The target is a DUF4431 domain-containing protein from Xanthomonas.

Target sequence: MKTVQRLLLMLCCVVAAPTGAQSYHYGAPEVTLEGTLISATGLTPDGAKVTYPALQLAAPLTVEATEGSEEFEPSATGITLVQLSLDATSMRAFKQLKGHQARVAGTLFHSDNGHHYTEVLLSVTRVSARN

Starting nanobody (numbered sequentially along the chain): QVQLVESGGGLVQAGGSLRLSCAASGSIPNVYRMGWYRQAPGKERELVAAITSSGSTKYADSVKGRFTISRDNAKNTVYLQMNSLKPEDTAVYYCNFRSETITPGIFRADFYWGKGTPVTVSS

The predicted pose of the binder on its target:
């Protein structure tokens, strides 16, 4: 009885930690995402090719809609690529770190116009190297 | 820095009406989305209503048919007409704007929040 309980607790702790069902929310306090900074290719509504700064996530992201607002900002699952909104400072960091792992902080929002090339976007406040 | 300022909150009896307003303290170019959120004590902030620059609107299920969002693009001001108020509508109401700046090689989205205006609906 005691030996089985100790094994279950140790197994649960090990298994639970890596599965991390992290819930992210649109417009919430700043979040930090990790992945590889890349220039991604998308299409305008007219079919022209564009490139945009993006974060290629190592693991799929789920972003939950606010209760009662699913039609405006629907939940998104299986997100592996996030378009980045950059200012002059974060653009410089992006160019320096492109092709490398990075930590990117900002506010998540759902696509809602033709300038949005991924379902989920990040309005970036900070880009830093993975140390 | 530019801040959003809400007004029009207060105490009202159930069944009554209030009109909330929110304007920026300075210039914000290219405001694409304006919205109202609310937060009751001990609860998470929730979206109440939103309106885009093209006039597309969305509402939380709990307020459909009672609340109306509108905007004045010339004044960069958003409004929330709240009718048939219920005690469950008691919360602090926050306005939010998302601006988008698109220049060659740069896409920038910025978020602005108000400090909130309290609304109390008595039974």
């Amino acid at each position: 009885m005691k030996t089985v309980q100790r094994l279950l607790l140790m197994l649960c702790c090990v298994v639970a930690a890596p599965t991390g069902a992290q819930s992210y929310h649109y417009g919430a306090p700043e979040v930090t995402l990790e992945g590889t900074l890349i220039s991604a290719t998308g299409l305008t509504p007219d079919g022209a090719k564009v490139t945009y700064p993006a974060l290629q996530l190592a693991a799929p992201l789920t972003v939950e809609a606010t209760e009662g607002s699913e039609e405006f900002e629907p939940s998104a699952t299986g997100i592996t690529l996030v378009q980045l909104s950059l200012d002059a400072t974060s653009m410089r960091a992006f160019k320096q770190l492109k092709g490398h792992q990075a930590r990117v902080a900002g506010t998540l929002f759902h696509s809602d116009n033709g300038h949005h090339y991924t379902e989920v976007l990040l309005s970036v406040t900070r880009v830093s190297a993975r140390n | 820095q530019v801040q959003l300022v809400e007004s029009g909150g207060g105490l009202v009896q159930a069944g009554g009406s209030l009109r909330l307003s929110c304007a920026a303290s300075g210039s914000i170019p290219n405001v694409y989305r304006m919205g109202w959120y609310r937060q009751a004590p001990g609860k998470e902030r929730e979206l109440v209503a939103a309106i885009t620059s093209s006039g597309s609107t969305k509402y939380a299920d709990s307020v459909k048919g009672r609340f109306t969002i509108s905007r004045d693009n010339a004044k960069n001001t958003v409004y929330l007409q709240m009718n048939s108020l219920k005690p469950e509508d008691t919360a602090v109401y926050y306005c939010n704007f998302r601006s988008e700046t698109i220049t060659p090689g740069i896409f920038r989205a910025d978020f602005y929040w108000g400090k909130g205006t309290p609304v109390t609906v008595s039974s």

All structures and changes in binding described here are computed predictions, not measurements.

The first step is Pro29→Ser in the nanobody's CDR1, where the proline has no steady contact with the target. The change is expected to make no real difference, so the starting design stays. Serine makes no lasting contact either.

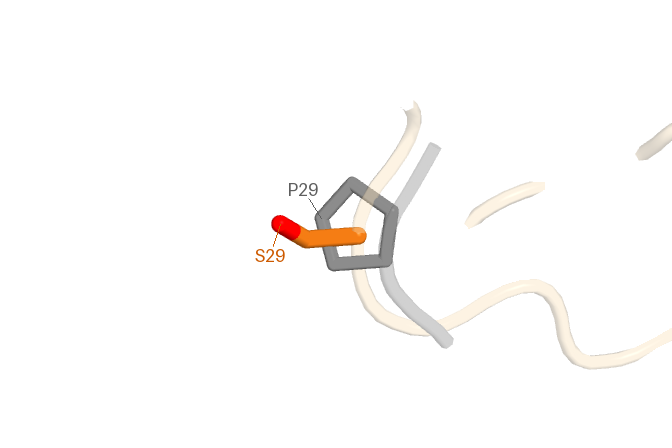
Pro29→Ser, with no target residue near enough to draw; close-ups show the old side chain in gray, the new in orange and target residues in blue. Here and below, any dashes link polar atoms that lie close in one sampled model; the description keeps to bonds found in a majority of the models.

Next is Phe107→Trp in CDR3. The phenylalanine lies against the target's Ser85, Phe109, His115, His116 and Leu121, and forms a backbone hydrogen bond with its Leu86. Predicted binding is about the same, and the change is dropped. Tryptophan keeps that packing and adds the target's Gln83, but the Leu86 bond goes, as does one from the binder's Tyr32 to the target's Asp112. Gains and losses may cancel.

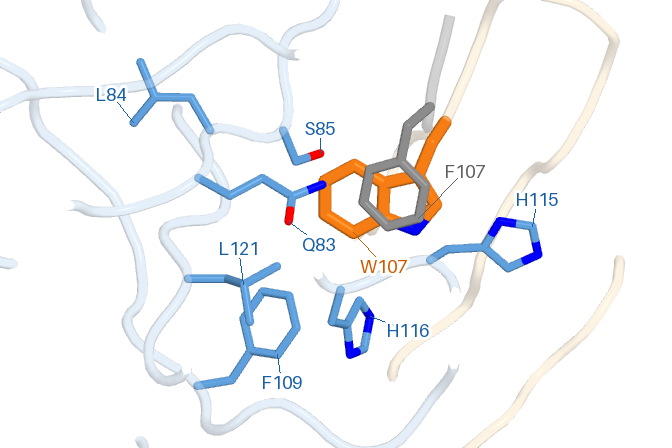
Phe107→Trp beside the target's Gln83, Ser85, Phe109, His115, His116 and Leu121.

Phe111→Tyr alters a CDR3 ring resting on the target's Thr107, Phe109 and Ser123. This is expected to hurt badly. The variant has no reliable docked structure, but the added hydroxyl may be crowded, or buried without a partner.

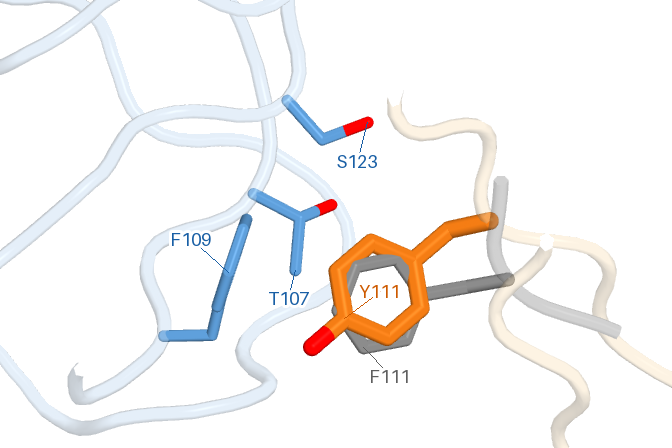
Phe111→Tyr with the target's Thr107, Phe109 and Ser123.

Arg98→Gly removes a CDR3 side chain that leans on the target's Phe109 and forms a salt bridge with its Asp112. The result is expected to be a much weaker binder, and it cannot be placed on the target with confidence. Glycine presumably leaves a gap and loosens the base of the loop.

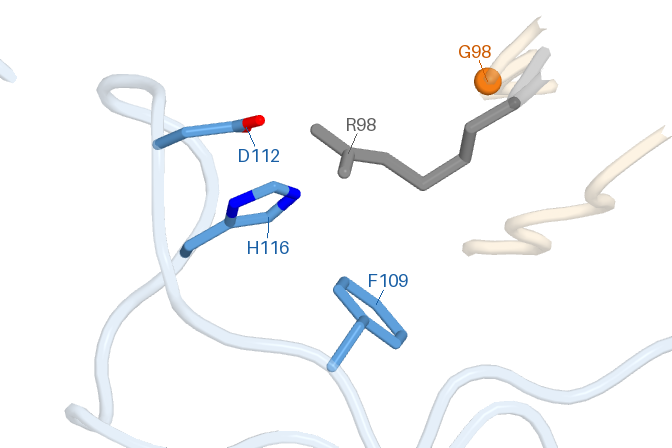
Arg98→Gly near the target's Phe109, Asp112 and His116.

Glu100, also in CDR3, hydrogen-bonds to the target's Asn113 and His116 while sitting near the like-charged Asp112. Glu100→Leu is expected to hurt a great deal, and no dependable binding arrangement emerges. Leucine removes the repulsion but cannot form side-chain hydrogen bonds, which probably matter more.

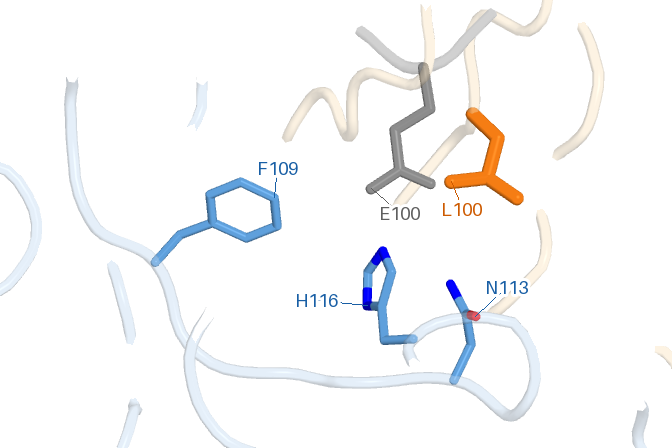
Glu100→Leu with the target's Phe109, Asn113 and His116.

Phe107→Leu revisits the ring that spans the target's Ser85, Phe109, His115, His116 and Leu121. This variant is expected to be a stronger binder and becomes the best design so far. Leucine packs on Ser85 alone and keeps the backbone bond to the target's Leu86, while the binder's Arg33 comes off the target's Phe72. Fewer contacts do not explain a gain, though a smaller side chain may let the loop settle more comfortably.

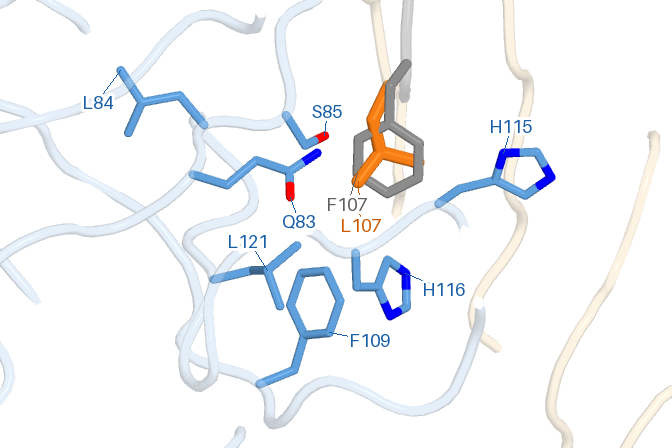
Phe107→Leu among the target's Ser85, Phe109, His115, His116 and Leu121.

On that Leu107 background comes Thr57→Ala, at a CDR2 position with no consistent target contact. It is expected neither to help nor to hurt, and is left out. Alanine also stays clear of the target.

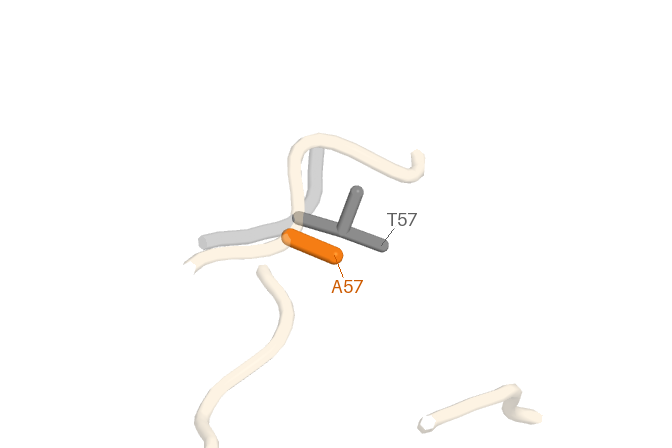
Thr57→Ala, with no target residue close enough to show.

Glu100→Asp shortens the acid that bonds to the target's Asn113 and His116. A weaker binder is expected, so glutamate stays. Aspartate only grazes Asn113. Elsewhere, the binder's Leu107 and Arg108 gain contacts, but its Tyr32 loses the bond to the target's Asp112, its Lys58 and Lys64 let go of the target's Glu71, and its Glu46 nears the like-charged Glu67. Taken with the leucine result, this suggests the position needs both a polar tip and enough reach.

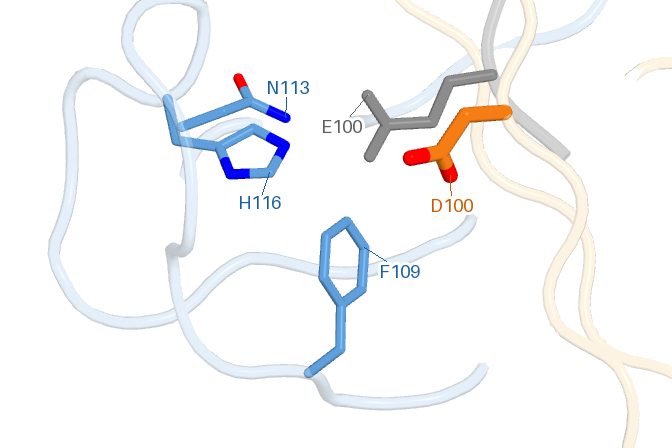
Glu100→Asp alongside the target's Phe109, Asn113 and His116.

Arg108→Pro replaces a CDR3 residue lying against the target's Asp87. The change is expected to hurt severely, and the modelled complex becomes unreliable. Proline lacks a backbone NH and restricts the chain, which could disrupt a stretch where the neighboring Leu107 and Ala109 bond to the target through their backbones.

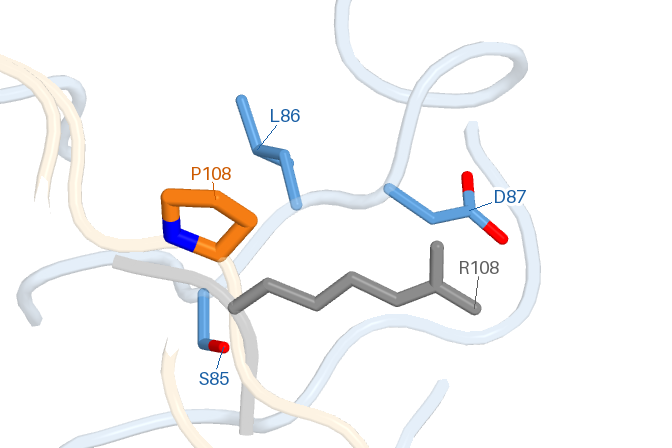
Arg108→Pro next to the target's Ser85, Leu86 and Asp87.

With Arg98 and Glu100 as before, Ile102→Met changes a CDR3 side chain that touches the target's His115. No real shift in binding is expected, and isoleucine is retained. Methionine makes the same contact, so either nonpolar shape seems adequate.

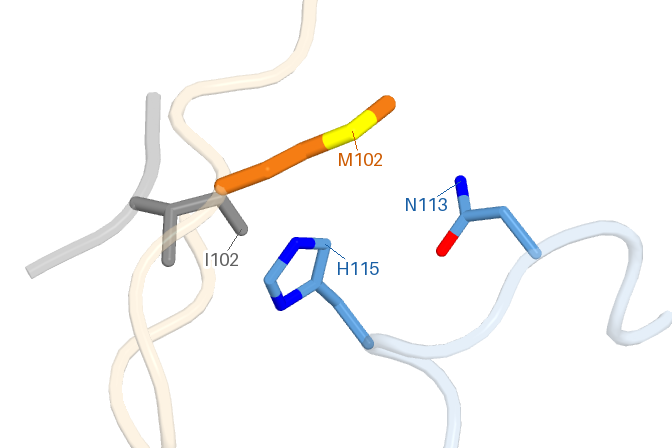
Ile102→Met by the target's Asn113 and His115.

Arg98→Trp puts an aromatic ring in place of the arginine that contacts the target's Phe109 and pairs with its Asp112. This is expected to help, and it joins Leu107 in the best design so far. Tryptophan packs on Phe109, Asp112 and His116 of the target. The binder's Tyr32 gains packing and a hydrogen bond with Asp112, its Glu100 is no longer close to that charge, and its Glu44 meets the target's Thr66, although Phe111 slips off the target's Thr107. Given the glycine result, filling this space appears to matter more than carrying a positive charge.

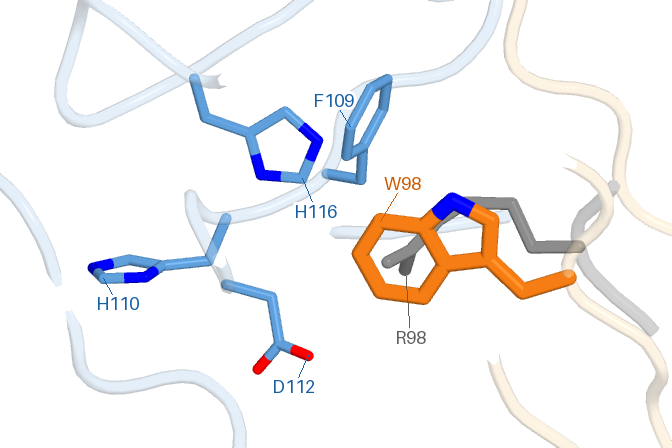
Arg98→Trp with the target's Phe109, His110, Asp112 and His116.

In this design, Arg33 of CDR1 forms a salt bridge with the target's Asp112. With Arg33→His, the nanobody is expected to be a far weaker binder, and its position on the target is uncertain. Histidine is shorter and mostly neutral, so it probably cannot maintain the pairing.

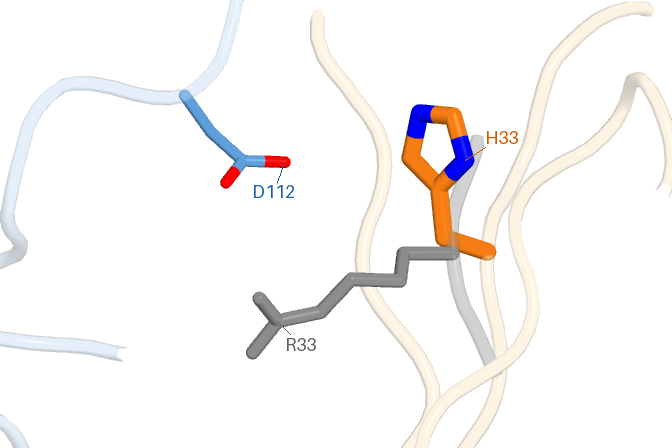
Arg33→His, overlaid on the earlier design's pose, near the target's Asp112.

Pro104→Gly affects a CDR3 residue that just brushes the target's Val50. The variant is expected to be a stronger binder, and the change is carried forward with Trp98 and Leu107. Glycine only skims the target's Val50 and Thr51, while the binder's Glu100 now also packs on the target's His116. The benefit is probably indirect, with a freer backbone letting the loop fit better.

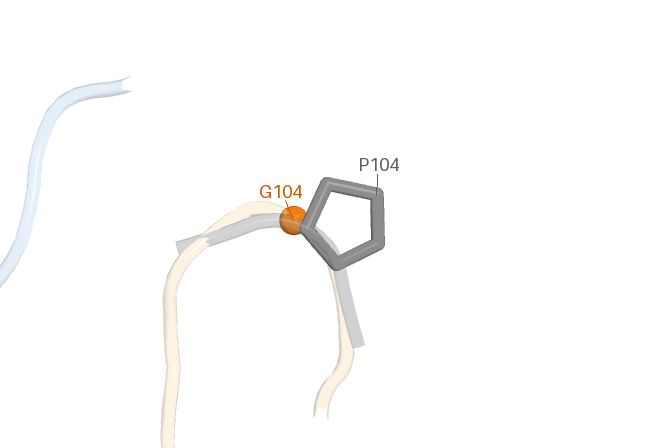
Pro104→Gly, with no target residue within drawing range.

Tyr32→Phe takes the hydroxyl off a CDR1 residue that hydrogen-bonds to the backbone and side chain of the target's Asp112, and packs on Asp112 and Asn113. Expect this to hurt considerably. Phenylalanine keeps only the Asp112 packing, and the framework's Glu44 and Leu47 lose their bonds to the target's Thr66 and Ser69. The hydroxyl likely helps hold the whole nanobody in position.

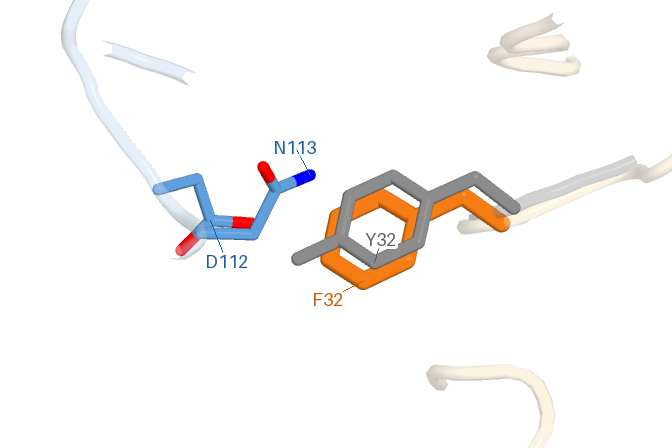
Tyr32→Phe against the target's Asp112 and Asn113.

Arg108→Lys swaps one positive residue for another beside the target's Asp87. Binding is expected to be essentially unchanged, so arginine remains. Lysine rests on Asp87 too, suggesting that proline's problem is not simply the loss of arginine's particular head group.

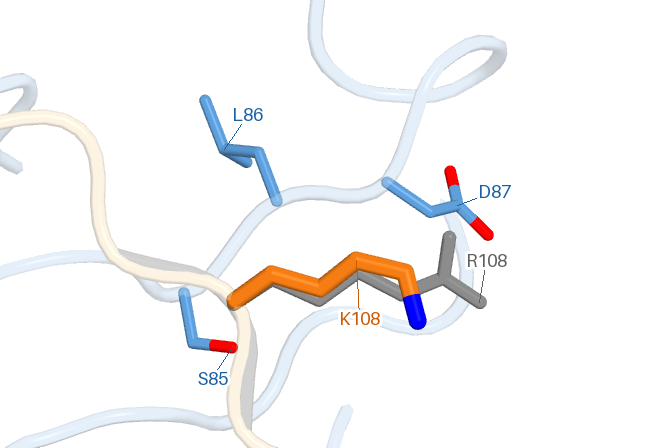
Arg108→Lys with the target's Ser85, Leu86 and Asp87.

Tyr59→Ile concerns a CDR2 residue in marginal contact with the target's Glu71 and Phe72. The expected effect is neutral, and the change is not kept. Isoleucine is equally peripheral. The binder's Lys58 gains a salt bridge to the target's Asp112, perhaps offset by losing the bond from Glu44 to the target's Thr66 and the packing of Ala50 on its Phe72.

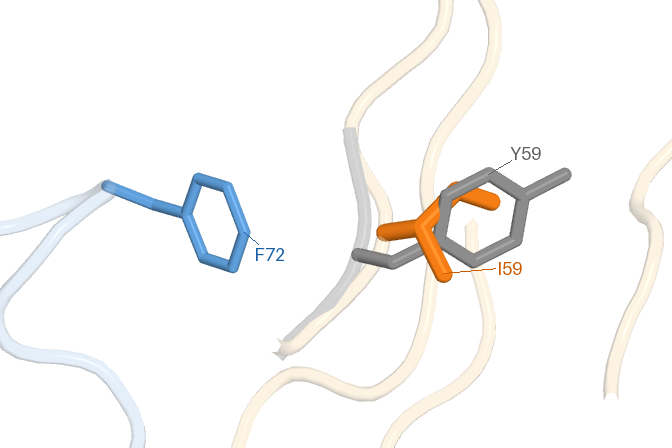
Tyr59→Ile near the target's Phe72.

Tyr32→Arg introduces a positive charge where tyrosine bonds to the target's Asp112 and packs on Asp112 and Asn113. A much weaker binder is expected. Arginine does form a salt bridge with Asp112, but tyrosine's packing and backbone bond are gone, and the binder's Glu44 moves from the target's Thr66 to its His25. Since phenylalanine also fares poorly, the site seems to need ring and hydroxyl together.

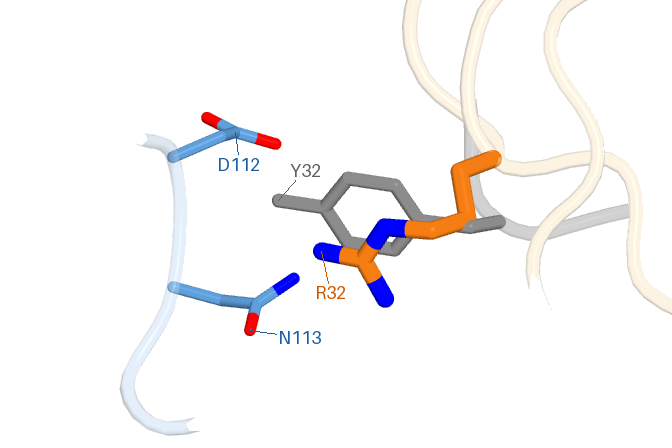
Tyr32→Arg facing the target's Asp112 and Asn113.

The best design overall carries Arg98→Trp, Pro104→Gly and Phe107→Leu. It has a confidently modelled interface and is expected to be a much stronger binder than the starting nanobody.

Final sequence: QVQLVESGGGLVQAGGSLRLSCAASGSIPNVYRMGWYRQAPGKERELVAAITSSGSTKYADSVKGRFTISRDNAKNTVYLQMNSLKPEDTAVYYCNFWSETITGGILRADFYWGKGTPVTVSS

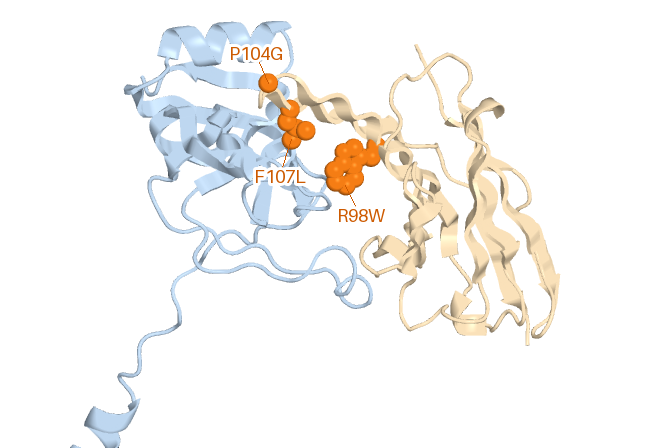
The final complex, with the target in pale blue, the binder in pale orange and side chains that differ from the start as orange spheres.

The predictions favor a binder that surrounds the target's Phe109, Asp112, Asn113 and His116. On the nanobody, that means tyrosine at 32, arginine at 33, a bulky side chain at 98 (tryptophan does best), glutamate at 100 and phenylalanine at 111. They also favor a CDR3 whose backbone bonds to the target's Ser85, Leu86 and Ser123, with leucine rather than an aromatic at 107 and flexible glycine at 104. Framework and CDR2 contacts along the target's Thr66 to Phe72 complete the modelled interface, though their importance is largely untested.

Binder positions 29, 57, 59 and 102 tolerate the changes tried, and 108 accepts lysine. The predictions argue against proline at 108, glycine at 98, histidine at 33, a hydroxyl on the ring at 111, a shorter or nonpolar residue at 100, and giving up either the ring or the hydroxyl of Tyr32.